# An antibody Fv against a DUF1905 domain

A glutamate offers both its backbone and its charge to the antibody at this site on a DUF1905 domain-containing protein from Alphaproteobacteria. It lies on a strand reached from a short helix by a histidine- and proline-containing loop.

Target sequence: MTDLTLEFTAVLWASAGPGAWYFLTLPADSAAQIRFFRQRHPGFGTLRVTATLGGSRWATSLFPDKASGSFFLPVKADVRRREGLHPGIEATVSLTLSL

Starting Fv: VH: QVQLVQSGAEVKKPGSSVKVSCKASGYTFSDYAIHWVRQAPGQGLEWIGYIIPRLNSAEYNQKFKDKATITADESTNTAYMELSSLRSEDTAVYYCARYSVNRSYWGQGTLVTVSS VL: DIQMTQSPSTLSASVGDRVTITCSASSSVDYVHWYQQKPGKAPKLLIYTTSKLASGVPARFSGSGSGTEFTLTISSLQPDDFATYYCHQYHNNQYTFGQGTKVEVK

Co-folded model of the target and the binder:
Amino acid sequence: MTDLTLEFTAVLWASAGPGAWYFLTLPADSAAQIRFFRQRHPGFGTLRVTATLGGSRWATSLFPDKASGSFFLPVKADVRRREGLHPGIEATVSLTLSL
Amino acid sequence: QVQLVQSGAEVKKPGSSVKVSCKASGYTFSDYAIHWVRQAPGQGLEWIGYIIPRLNSAEYNQKFKDKATITADESTNTAYMELSSLRSEDTAVYYCARYSVNRSYWGQGTLVTVSS
Amino acid sequence: DIQMTQSPSTLSASVGDRVTITCSASSSVDYVHWYQQKPGKAPKLLIYTTSKLASGVPARFSGSGSGTEFTLTISSLQPDDFATYYCHQYHNNQYTFGQGTKVEVK
């Protein structure tokens, strides 16, 4: 019964090269909440999340970004298609992290 | 409230360059893309490119890759677009914009006039 | 690169008319967006993802289509609706606008 729920808005971007990944970078305040949650729950080893964006809901994992101390949320192709997302456009996401 | 405020109109000679500014307020500048779009007199809209300031990463319309340079200054919350080697066909209103899925925010536009 | 062609280029209409504007893509796209622009003003988003109304847009506006053919409809034209309309899409790292459809007073 240890959940973190947060909401943020960020811009979608694509990684370089063929087979590109598509990410939302968590804003600094959202990243801080996740770091604080992980510190308070040392047994929480995974960065698994449930994401909600518009009418879409899916499970995925956050990618930590060492340089910024933030996290990247991957957005899979079927979500991008359903929600009209492409690089350079912003979207609002709700994340739930559970033990 | 989100605002995008652009620099004033410019009159330039052919062969010169111009740098248009777009100052953002009401949101965290580094986290969102700024797009540039132009509209020549009596013509339609043409997308130029965008920058994501946090990533220091710009993407361009292939037509403008050798014409436009898009930059951002996070310390002043300002995006810039520089046009080089100006010609008369570069006369247009230049807009900066921030796109969301269900809404868009636009600057007021900057008229750049290229004439001898 | 995908070209977007709007039809008609200019449309004369009266208040109360049903107005239909089409947008044809040179190859299949997943969705289009529609923008409205009045003289001297920046464009305003009307329809996103083919059929969804943007914030604050009246219900008389609707969008439909798939593949290469998309339609913007104004069910009963109002005086505020005389403007130029653009379809807009993203594909393969490029944003593209249609050439525009001017809706003017008959």

All structures and changes in binding described here were computed, not measured. Numbering is sequential along each chain rather than by an antibody scheme.

Initially, CDR-H3 formed backbone hydrogen bonds and a salt bridge with target E90. CDR-H1 and CDR-H2 covered target T9–W13, P87 and G88, while the light chain met target R81 and G84–P87. Each variant was built on, and compared with, the best design so far, termed the incumbent.

## CDR-H2 and CDR-H3 at the target strands

Heavy-chain I52->K with L55->I, when compared with the incumbent, produced far looser predicted binding. I52 had rested on target V11, and L55 on target W13, but the variant could not be placed reliably. A charge beside valine may have been costly, although the mutations were not separated.

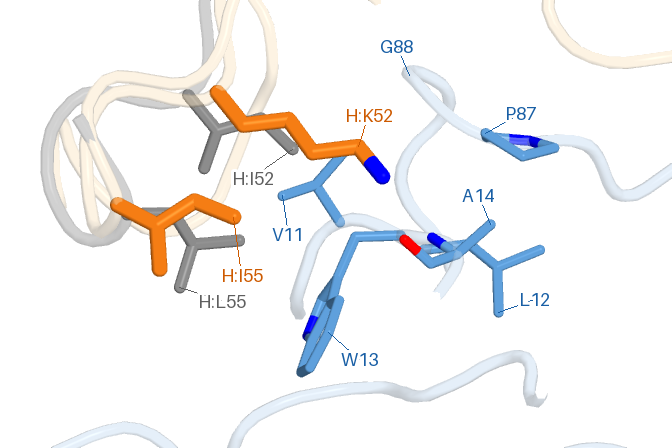
Heavy-chain I52->K and L55->I laid onto the earlier pose near target V11 and W13, with old side chains gray, new ones orange and target residues blue. In every panel, a dashed line is a polar contact in that particular model; the text goes by what most predictions agree on, which may be fewer bonds.

For heavy-chain V101->N, the computed verdict was destabilizing for binding. Valine had packed against target I89 and shared a backbone hydrogen bond with E90; with asparagine, the binding geometry was uncertain. A polar amide presumably suited this hydrophobic patch poorly.

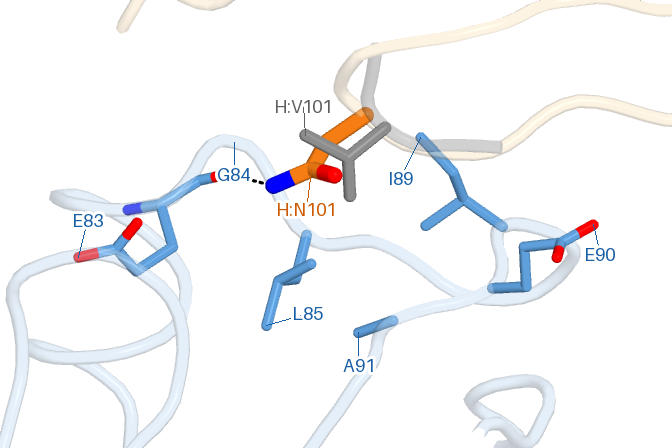
Heavy-chain V101->N near target I89 and E90.

The predicted effect of heavy-chain S100->G with V101->I was much stronger binding, and both were carried forward. Serine had leaned on target E90, whereas glycine only grazed I89 and E90. Position 101 kept its backbone bond to E90, but its side chain moved from target I89 to L85 and A91. Glycine may have let the loop settle differently, or isoleucine may have filled the patch better; neither can be credited alone.

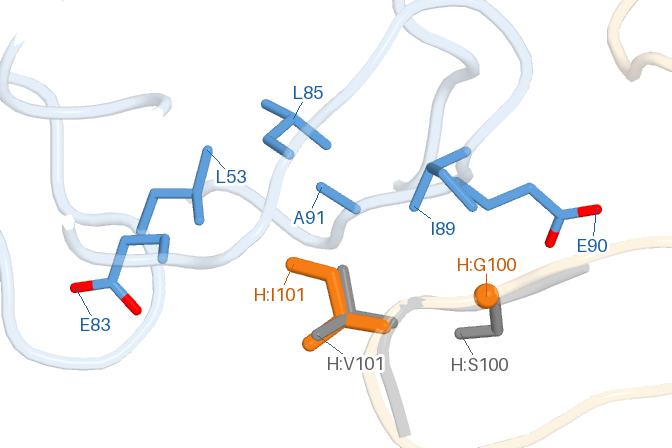
Heavy-chain S100->G and V101->I beside target L85, I89, E90 and A91.

## The target loop and adjoining helix

Heavy-chain Y50->M produced far looser modelled binding than the incumbent. Both residues packed against target P87 and G88, so the contacts did not explain the loss. A flat, rigid ring may cover proline and glycine better than a flexible chain.

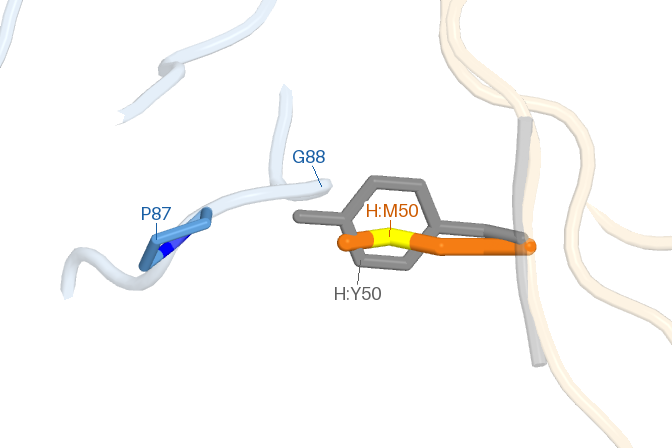
Heavy-chain Y50->M against target P87 and G88.

Light-chain Y90->G was predicted to be strongly destabilizing for binding. This CDR-L3 tyrosine had lain against target H86 and P87, and no dependable pose emerged without it. Removing the side chain probably left the target loop unsupported.

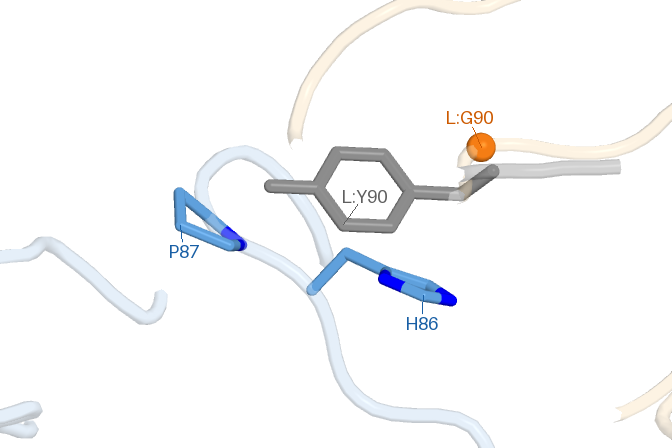
Light-chain Y90->G near target H86 and P87.

The expected effect of light-chain Y90->E was much weaker binding. The tyrosine's packing on target H86 and P87 again gave way to an uncertain pose. Glutamate offers little nonpolar surface, and its carboxylate may have been costly to bury there.

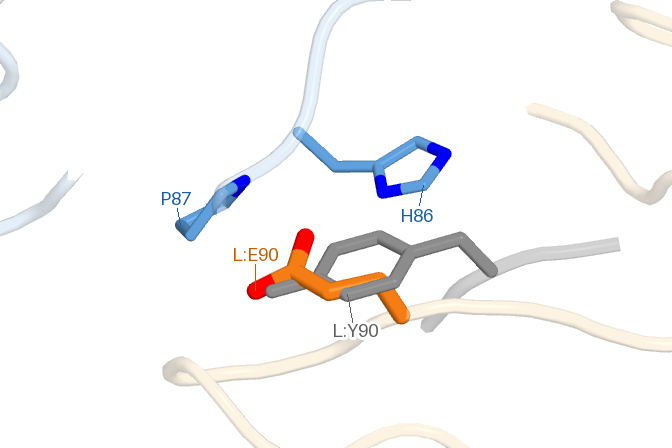
Light-chain Y90->E near target H86 and P87.

Light-chain Y31->H gave tighter predicted binding and joined the incumbent. In CDR-L1, tyrosine had packed on target G84 and H86 and hydrogen-bonded to H86. Histidine instead bonded to the backbone of target R81 and R82. A smaller polar side chain may have fitted better at the helix end, where carbonyl groups are commonly exposed.

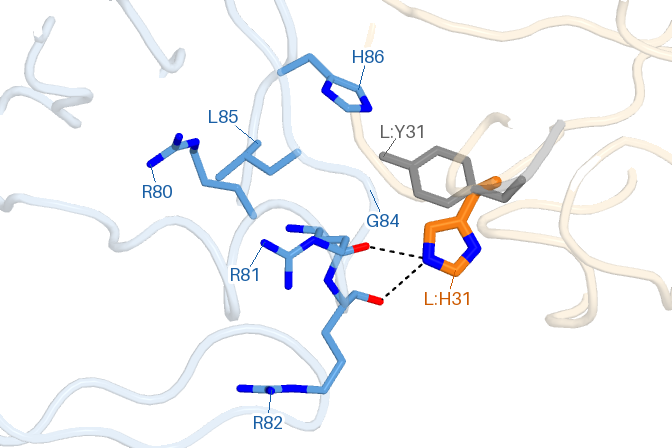
Light-chain Y31->H near target R81, R82, G84 and H86.

Heavy-chain L55->N with light-chain Y95->G was computed to be severely destabilizing for the complex. Asparagine scarcely reached target W13, which leucine had covered. Glycine lost the tyrosine's hydrogen bond to the target P87 backbone and its packing on I89. Light-chain Y90 also shifted from target P87 to I89 and gained a backbone hydrogen bond with H86. Either mutation could have driven the decline.

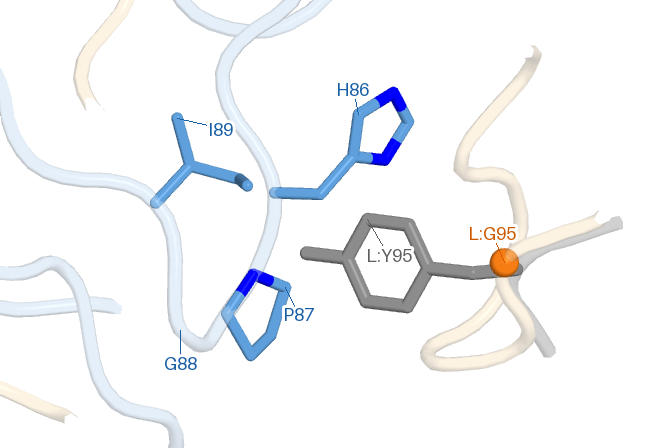
Light-chain Y95->G near target P87 and I89.

## The heavy-chain rim

The predicted effect of heavy-chain D31->N was weaker binding. Both side chains only brushed target V11 and P27, leaving the result unexplained by contacts. The lost negative charge may have mattered at longer range.

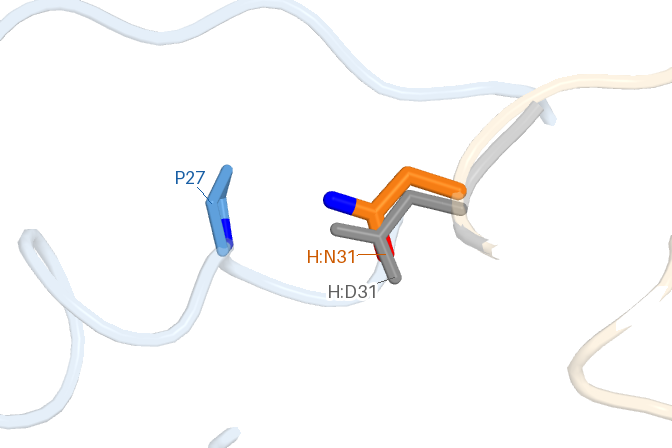
Heavy-chain D31->N near target P27.

Heavy-chain R54->Q produced roughly equivalent modelled binding, and the incumbent stood. Arginine had no persistent target contact, and glutamine merely skimmed target T25, as would fit a peripheral position.

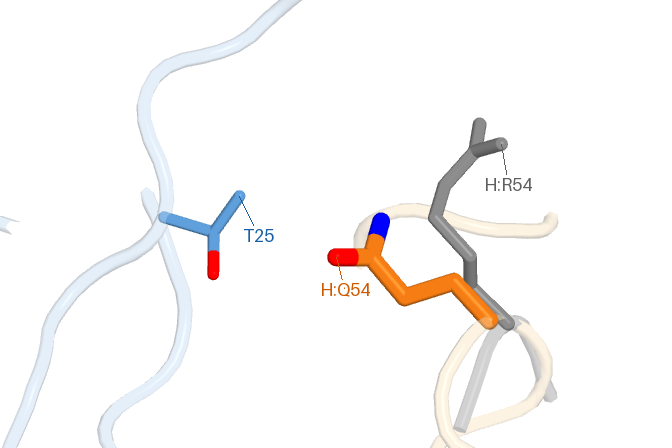
Heavy-chain R54->Q near target T25.

For heavy-chain S57->K, the computed verdict was neutral, and serine was retained. It had made no stable contact, whereas lysine reached the backbone of target A14. Such a hydrogen bond at the rim may barely repay the cost of displacing water and ordering a long side chain.

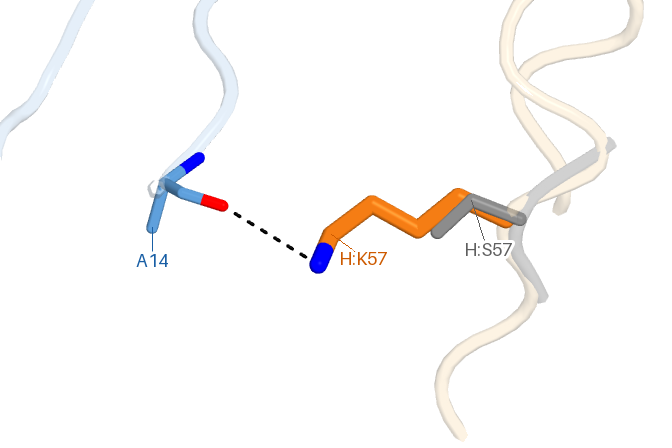
Heavy-chain S57->K near target A14.

## The helix-to-strand segment and target W13

The expected effect of heavy-chain I101->M with light-chain Y90->K was little change in binding, so neither was kept. Methionine preserved the contacts with target L85, A91 and the E90 backbone, and added L53 and E83. Lysine packed on target H86 and I89 in place of H86 and P87, with a backbone hydrogen bond to H86. Its long aliphatic stem may have replaced the ring as glycine and glutamate could not, though a gain from one mutation could have masked a loss from the other.

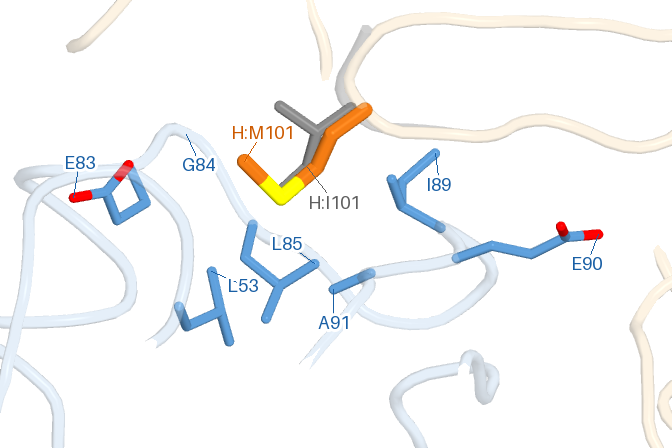
Heavy-chain I101->M among target L53, E83, L85, E90 and A91.

Light-chain H31->L with Y90->W produced looser predicted binding than the incumbent. Leucine rested on target G84 and gave up the histidine's bonds to the R81 and R82 backbone. Tryptophan, like lysine, traded target P87 for I89 and formed a backbone hydrogen bond with H86. Lost polarity at the helix end and excess bulk at the loop were both plausible causes.

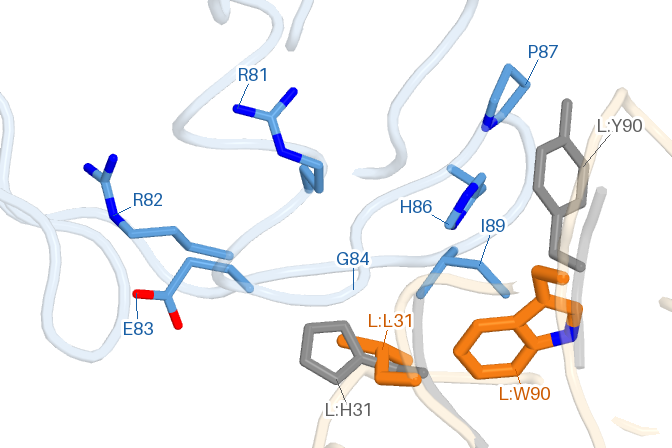
Light-chain H31->L and Y90->W near target R81, R82, G84, H86 and I89.

Heavy-chain Y99->L was predicted to be stabilizing for binding and was adopted. Leucine kept the backbone hydrogen bond to target E90 but lost the tyrosine's packing on I89. Elsewhere, light-chain D30 gained a salt bridge with target R81. The smaller side chain may have allowed the Fv to seat differently, making the benefit indirect.

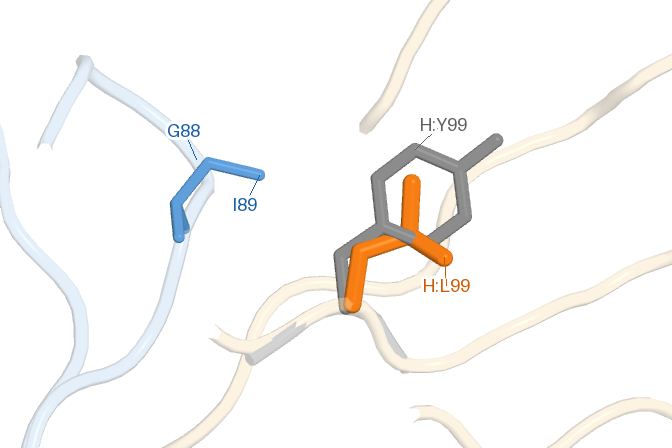
Heavy-chain Y99->L near target G88 and I89.

The modelled effect of heavy-chain L55->F was that binding became neither stronger nor weaker, and leucine stayed. Both residues packed on target W13, suggesting that an aromatic ring offered no advantage over aliphatic cover.

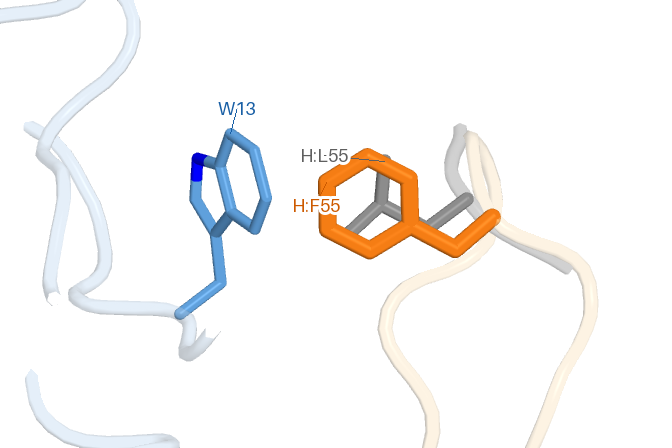
Heavy-chain L55->F against target W13.

Heavy-chain I101->V with light-chain H31->T produced essentially equivalent predicted binding and did not displace the incumbent. Valine matched isoleucine's contacts with target L85, A91 and E90, so the earlier repacking evidently did not require isoleucine. Threonine only grazed target R81, losing the histidine's backbone bonds. Light-chain D30 lost its salt bridge to R81, and light-chain T49 exchanged a hydrogen bond to the target E83 backbone for packing. The contacts did not explain this tolerance, which cautions against treating any of those bonds as essential.

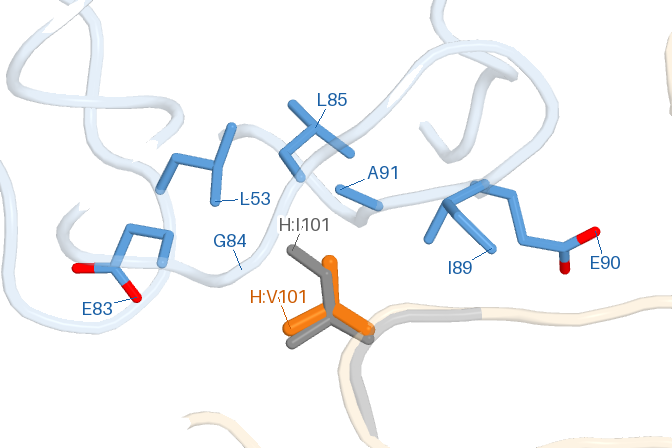
Heavy-chain I101->V near target L85, E90 and A91.

## The assembled interface

The best design carried heavy-chain Y99->L, S100->G and V101->I with light-chain Y31->H. It was predicted to bind far better than the starting Fv, with a confidently modelled interface.

Final Fv: VH: QVQLVQSGAEVKKPGSSVKVSCKASGYTFSDYAIHWVRQAPGQGLEWIGYIIPRLNSAEYNQKFKDKATITADESTNTAYMELSSLRSEDTAVYYCARLGINRSYWGQGTLVTVSS VL: DIQMTQSPSTLSASVGDRVTITCSASSSVDHVHWYQQKPGKAPKLLIYTTSKLASGVPARFSGSGSGTEFTLTISSLQPDDFATYYCHQYHNNQYTFGQGTKVEVK

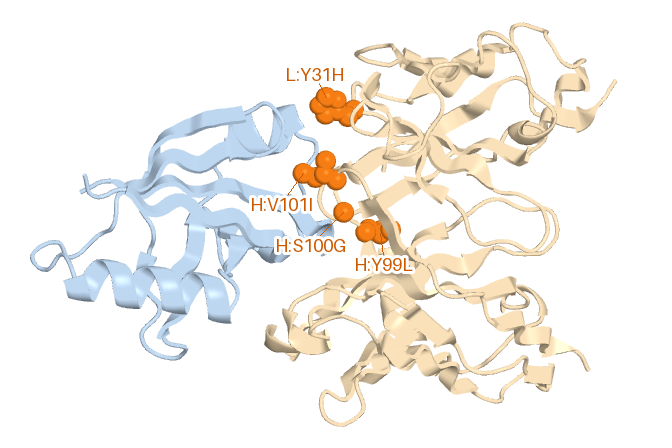
The whole final complex, with the target pale blue, the binder pale orange and side chains that differ from the start as orange spheres.

The predictions favored a CDR-H3 that bonded to the target E90 backbone through heavy-chain positions 99 and 101, with R98 pairing with its charge. Leucine was preferred to tyrosine at 99. Position 101 suited a hydrophobic side chain facing target L85 and A91, and the largest gain came from isoleucine there together with glycine at 100.

At the target H86–G88 loop, the predictions favored tyrosine at heavy-chain 50 and a long or aromatic side chain at light-chain 90, where tyrosine was never bettered. They also supported keeping light-chain Y95 and nonpolar heavy-chain residues 52 and 55 over target V11 and W13, although those losses came from paired mutations. The target helix end suited a modest polar residue at light-chain 31, with histidine the best supported. Heavy-chain Y32 and H35 bonded to the target T9 and G88 backbones but were not varied.

The substitutions to avoid, on these predictions, were asparagine at heavy-chain 31 or 101, methionine at heavy-chain 50, and glycine or glutamate at light-chain 90. New rim contacts from heavy-chain 54 and 57 brought no computed benefit.